Scientist: How does an antibody cover exposed hydrophobic side chains while satisfying the acids and amides scattered among them? That is the problem at this site on the APSES-type HTH domain of StuA, from Emericella nidulans.

The target sequence is: RVTATLWEDEGSLCYQVEAKGVCVARREDNGMINGTKLLNVAGMTRGRRDGILKSEKVRNVVKIGPMHLKGVWIPFDRALEFANKEKITDLLYPLFVQHISNLLYHP

The starting Fv, numbered sequentially along each chain, is: VH: EVQLVQSGAEVKKPGESLKISCKGSGYSFTNFYDGWVRQMPGKGLEWMGIISPFSGSTRYSPSFQGQVTISADKSITTAYLQWSSLKASDTAMYYCARSYLFSAFQYWGQGTLVTVSS VL: DIVMTQTPLSSPVTLGQPASISCRSSQSDPLAKLLASYSWLQQRPGQPPRLLIYDISNRYSGVPDRFSGSGAGTDFTLKISRVEAEDVGVYYCMQSSFYLTTFGGGTKVEIK

Modelled complex:
Amino acid sequence: RVTATLWEDEGSLCYQVEAKGVCVARREDNGMINGTKLLNVAGMTRGRRDGILKSEKVRNVVKIGPMHLKGVWIPFDRALEFANKEKITDLLYPLFVQHISNLLYHP
Amino acid sequence: EVQLVQSGAEVKKPGESLKISCKGSGYSFTNFYDGWVRQMPGKGLEWMGIISPFSGSTRYSPSFQGQVTISADKSITTAYLQWSSLKASDTAMYYCARSYLFSAFQYWGQGTLVTVSS
Amino acid sequence: DIVMTQTPLSSPVTLGQPASISCRSSQSDPLAKLLASYSWLQQRPGQPPRLLIYDISNRYSGVPDRFSGSGAGTDFTLKISRVEAEDVGVYYCMQSSFYLTTFGGGTKVEIK
């Protein structure tokens, strides 16, 4: 189930999926995914997660705003690689669908 | 508007090196994946490989792994396809194609004809 | 490796009549099928390829509505409702998963 919100500070829609009680978002404008929340779905400890994300060549750290948007944002390709490695891609697969807007939930 | 302009036709001899280019304009190039496609004379399209605009990582079709190098220079919105040692069988038309965000290649260059003959 | 099998190899068509081109993907992994993108390209004589249809059925900007795409699972079809002279060329189906693209062998559409 995919929902969307407007991320006003960045001027982009964000699509989000919930898995294991964690909301993981993908921004529409560049496809970056909240890596902090992604790795939380994998059940990583904070130390392991933070160490992995610190080593990413391309990242954007968001410190202020809604809870599910805070964290370390990483490129789509890196997020998919992590999801595959941690075997959580099936839990989050809508985030990786090319035209994710086609999956939007309309209550 | 996104435009892809490829470098001009090349006539080379076997064993020579070559680097051809694909320059984009009109949009932020940092969000486009750059792929390369070979079309041998009278034949269909063959995917060669792609480079990520974010990480700079590359992935090659198995047939082209180790045969070519794909690279990019984001500062001038240009992607490159490179051979260290050309063979006569490399004679073909080469297209660059760029995908806005994912794998639907919306933009194509005009092609670069490479002729390799002794 | 993924193979895209495209039929027919050649489609001679009377001007104003329909054309139909089929494509089948060898992809067997259920998750990979969900994440793959399926597209159709047109290559007119002497020109680079251009995108016609993306994501199975969506016409790209500037593509006439006589072109339509459909499909389910691993079987995809491009239809041209009324072939015009400008439609002459080679059509390719294309499967893209992240990082990997595979083309069909092509179908030559020509006026008979």

Colleague: All the structures and effects on binding are predictions, which may be mistaken. Each candidate is compared with its parent, the best design so far.

Scientist: What does light F98D do in CDR-L3?

Colleague: The predicted effect is strongly negative. Light F98 rests against target D77 and L80, whereas the mutant has no reliable bound arrangement. A carboxylate probably suits neither the acid nor the leucine.

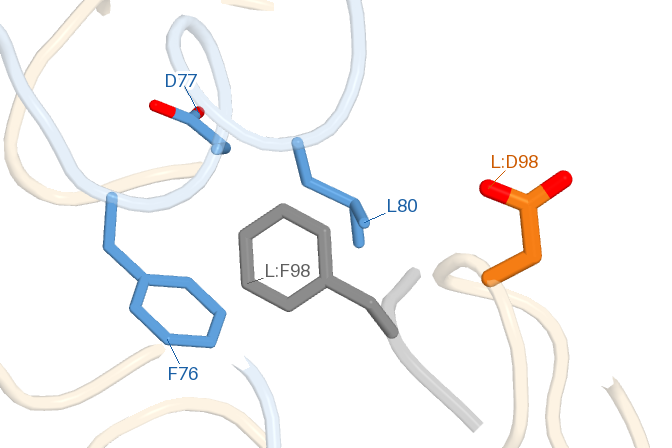
Light F98D beside target F76, D77 and L80, with the old side chain gray, the new one orange and target residues blue. Each close-up shows one of several predicted models, with close polar atoms joined by dashes; the text counts only contacts that most of the models share.

Scientist: And heavy Y33D+S55R+S57R, across CDR-H1 and CDR-H2?

Colleague: That has a large negative predicted effect. In the parent, heavy Y33 grazes target F76 and D77, heavy S55 grazes D77, and heavy S57 has no stable contact. Arginines might seem to complement that acid, but this candidate cannot be placed confidently, and no single mutation can be blamed.

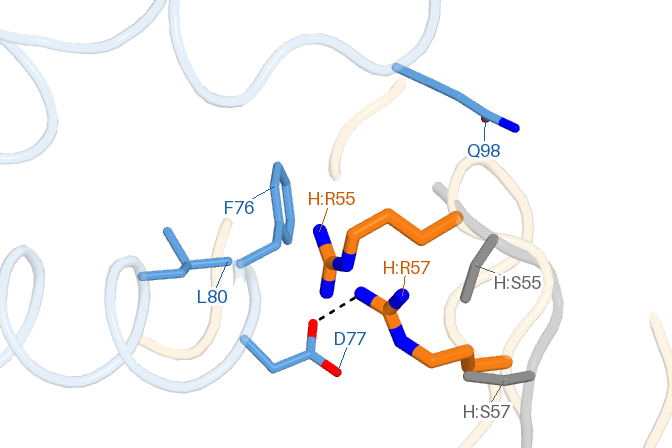
Heavy S55R and S57R with target F76, D77 and L80, the old binder overlaid on the new pose.

Scientist: What about light L34F in CDR-L1?

Colleague: The prediction is sharply negative. Leucine sits against target Y93, and phenylalanine leaves the docking uncertain. Both are hydrophobic, so I suspect size or shape is the obstacle.

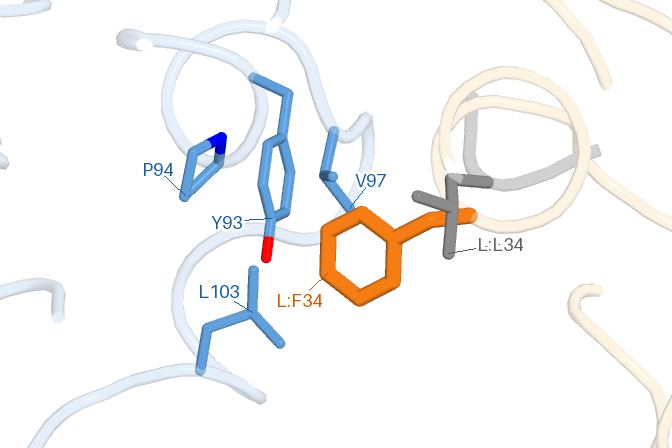
Light L34F with target Y93, P94 and V97.

Scientist: How does heavy S55R+F102T + light L31T fare?

Colleague: Its predicted effect is strongly negative, with no dependable pose. In the parent, heavy F102 in CDR-H3 meets target F76, and light L31 meets target T89. Threonines offer less hydrophobic surface, which may matter, as may the bulky arginine at heavy 55.

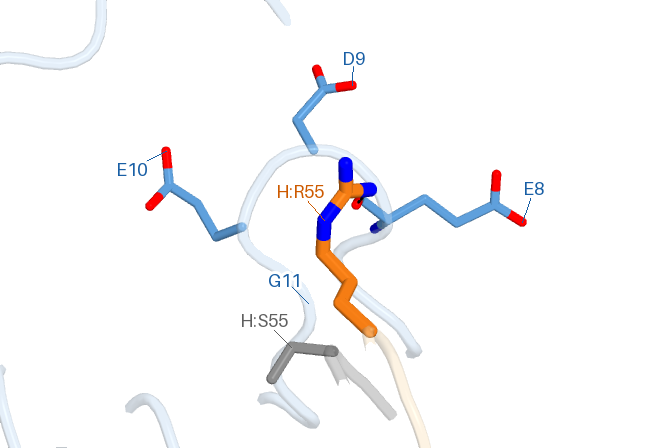
Heavy S55R with target E8, D9 and E10, the old binder overlaid on the new pose.

Scientist: And heavy A104F + light F98H?

Colleague: Here the predicted effect is very negative, and the new contacts are unresolved. Histidine puts a more polar ring where light F98 meets target L80. Heavy A104, in CDR-H3, has no regular target partner, but enlarging it could disturb the loop.

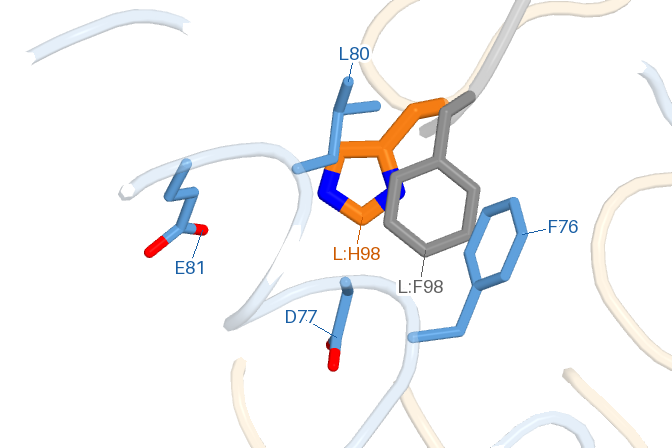
Light F98H with target F76, D77, L80 and E81.

Scientist: What happens with heavy P53F+F102Y+F105L?

Colleague: The predicted effect is negative. Heavy Y102 keeps target F76 and reaches D77 and L80, while heavy 53 and 105 stay off the target. Target D77 trades a hydrogen bond from heavy S52 for one from heavy Y33 and loses its packing with light F98. These contacts don't clearly explain the decline.

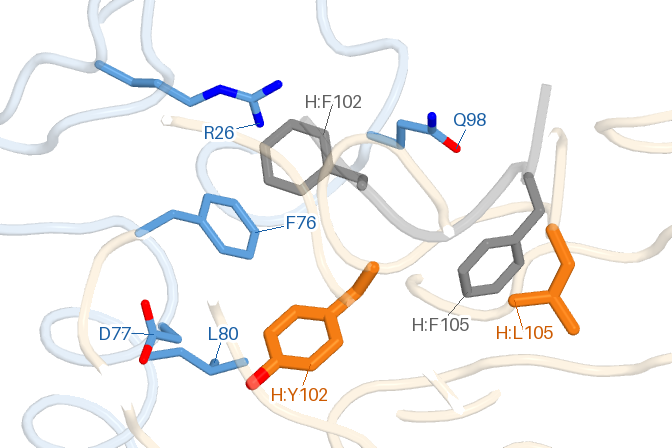
Heavy F102Y and F105L with target F76, D77 and L80.

Scientist: And heavy F54R+S57N+F102S?

Colleague: A large negative effect is predicted, with no trustworthy complex. The parent's heavy F54 and F102 cover target P75 and F76 respectively. Making both polar plausibly weakens that cover, though the three mutations aren't separated.

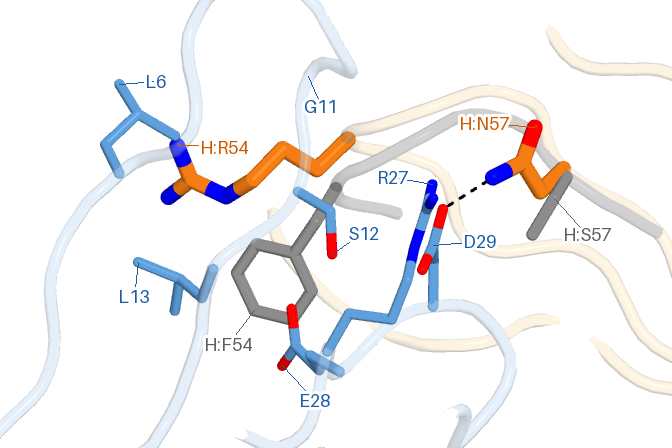
Heavy F54R and S57N with target R27, E28 and D29, the old binder overlaid on the new pose.

Scientist: What of heavy S57L+F102P + light F98Y?

Colleague: It comes out strongly negative in the predictions, so the starting design remains the parent. No pose is convincing. Proline removes the ring against target F76 and may bend CDR-H3, while tyrosine adds a hydroxyl to the ring that meets target L80.

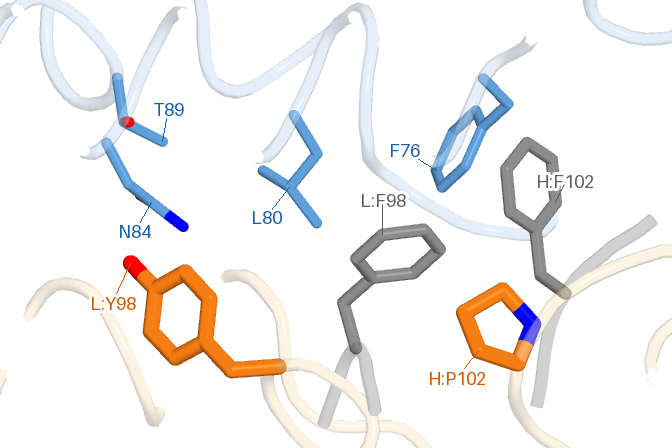
Light F98Y and heavy F102P with target F76, L80 and N84, the old binder overlaid on the new pose.

Scientist: How about heavy T30N+S55T?

Colleague: The predicted effect is positive, and this becomes the parent. Heavy 55 goes from brushing target D77 to leaning on target R78, perhaps helped by threonine's methyl group. Heavy 30 has no lasting contact either way, but could still contribute.

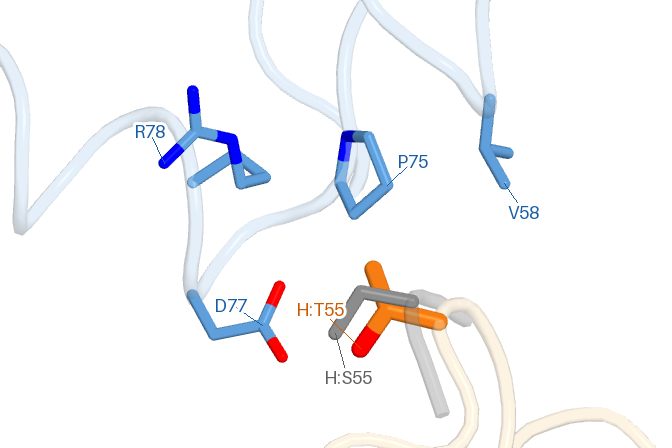
Heavy S55T with target V58, P75, D77 and R78.

Scientist: What does heavy S103D do in CDR-H3?

Colleague: Its predicted effect is slightly positive, and it is kept. Serine lies against target Q98. Aspartate hydrogen-bonds to Q98 through its own backbone, and both touches and hydrogen-bonds to target H99, a plausible donor for a carboxylate. Elsewhere, light L35 gains target V97, and light Y99 switches its hydrogen bond from target E81 to N84.

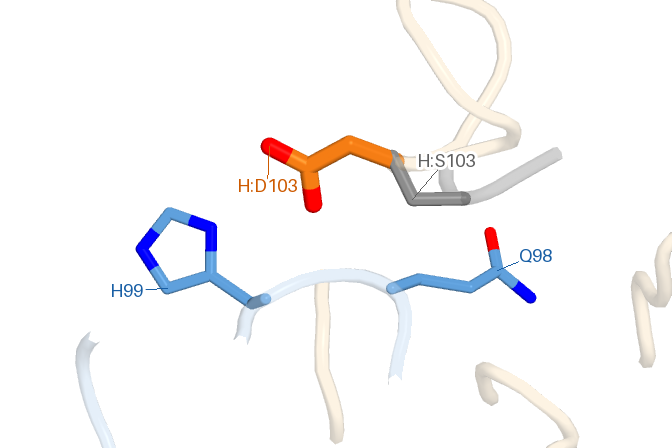
Heavy S103D with target Q98 and H99.

Scientist: And light Y54H+D55M, where the framework meets CDR-L2?

Colleague: That pair has a negative predicted effect. Histidine only skims target H99, where tyrosine packs against it. Methionine keeps the contact with H99 but loses aspartate's hydrogen bond to target N102. Either loss could be responsible.

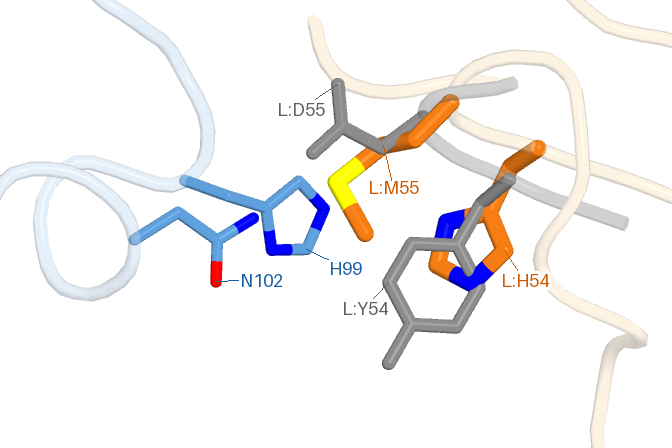
Light Y54H and D55M with target H99 and N102.

Scientist: What about light Y99M in CDR-L3?

Colleague: The prediction is negative, so the parent stands. Tyrosine hydrogen-bonds to target N84, while methionine finds no consistent partner. The missing hydroxyl is a likely cause, although CDR-H3 also rearranges its contacts with target Q98.

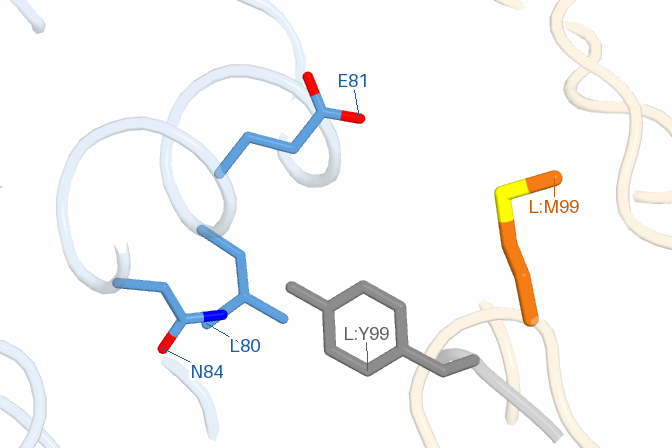
Light Y99M with target L80, E81 and N84.

Scientist: How does heavy F32K+S57F + light F98P fare?

Colleague: A positive effect is predicted, and all three carry forward. Heavy 57 goes from grazing target D77 to laying a ring against D77 and E81. Light P98 keeps target L80 but gives up D77, so an aromatic ring is dispensable there in this setting. Heavy 32 stays off the target, and heavy S52 loses its bond to D77. The new packing may outweigh the losses, but no mutation is isolated.

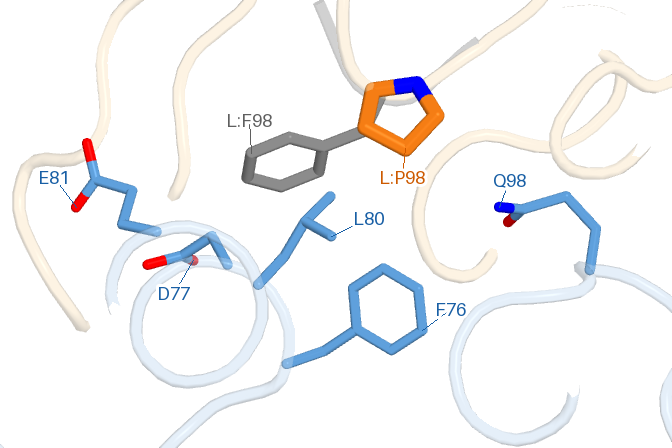
Light F98P with target F76, D77, L80 and E81.

Scientist: And heavy T55S, back to the starting residue?

Colleague: The predicted effect is mildly positive, making this the parent. Serine retains target P75 and the hydrogen bond to D77, while shedding threonine's packing against target V58 and D77. Heavy F54 now reaches target M32 and V58, so with the loop altered, the methyl may be in the way.

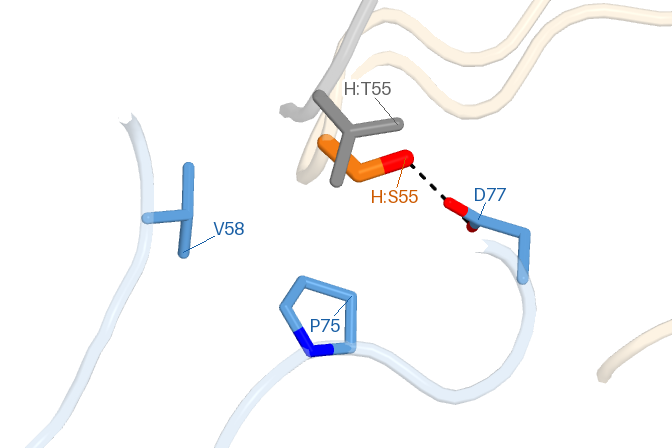
Heavy T55S with target V58, P75 and D77.

Scientist: What comes of heavy N30T+D34I+F54G?

Colleague: It has a small positive predicted effect and is carried forward. Glycine gives up the ring's packing against target M32, V58 and P75, just brushing V58. Heavy 30 loses a faint touch on target N30, and heavy 34 has no steady contact before or after. Heavy Y100 gains a hydrogen bond to target R26 and packing against E28. The local contacts don't explain the gain, which may be indirect.

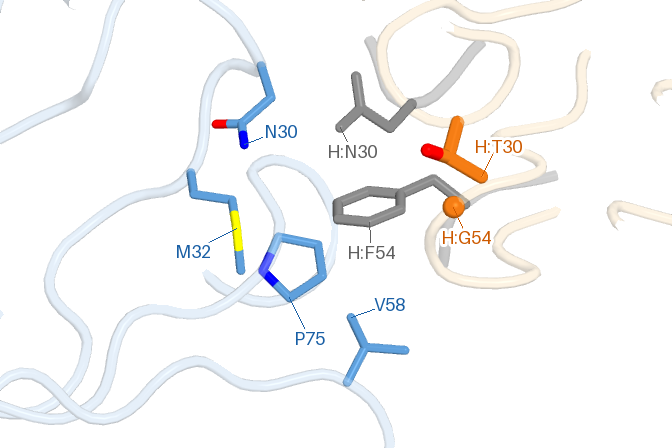
Heavy F54G and N30T with target N30, M32, V58 and P75.

Scientist: Which candidate is best overall?

Colleague: That one, whose predicted binding is far better than the start's, with a confidently modelled interface. It carries heavy F32K+D34I+F54G+S57F+S103D + light F98P.

Its sequence is: VH: EVQLVQSGAEVKKPGESLKISCKGSGYSFTNKYIGWVRQMPGKGLEWMGIISPGSGFTRYSPSFQGQVTISADKSITTAYLQWSSLKASDTAMYYCARSYLFDAFQYWGQGTLVTVSS VL: DIVMTQTPLSSPVTLGQPASISCRSSQSDPLAKLLASYSWLQQRPGQPPRLLIYDISNRYSGVPDRFSGSGAGTDFTLKISRVEAEDVGVYYCMQSSPYLTTFGGGTKVEIK

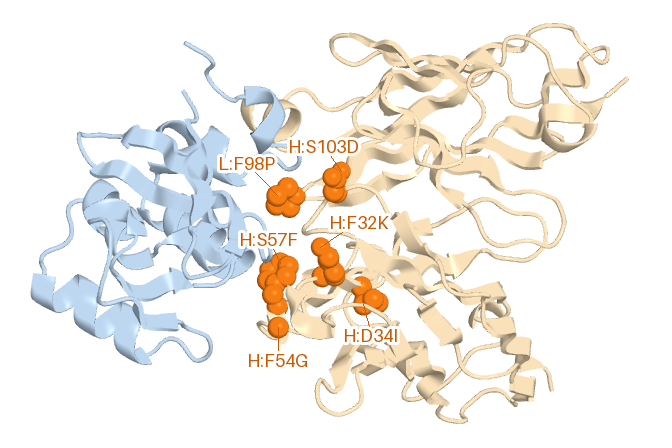
The final complex, with the target pale blue, the binder pale orange and side chains that differ from the start as orange spheres.

Scientist: So what does this target want from a binder?

Colleague: The predictions favor hydrophobic cover: heavy L101 and F102 on target F76, light P98 on target L80, and light L31, L34 and L35 along target T89, Y93, F96 and V97. Around that, they favor hydrogen-bonding side chains: heavy Y33 and S55 for target D77, with heavy F57 packed alongside, heavy Y100 for target R26, and light Y99 for target N84. Heavy D103 and light D55 supply acids for target H99 and N102, with the ring of light Y54 against H99.

They disfavor aspartate at light 98, phenylalanine at light 34 and methionine at light 99. Replacing heavy F102, putting arginine at heavy 55 and changing the light Y54 and D55 pair also look unfavorable, though that evidence comes only from combined mutations.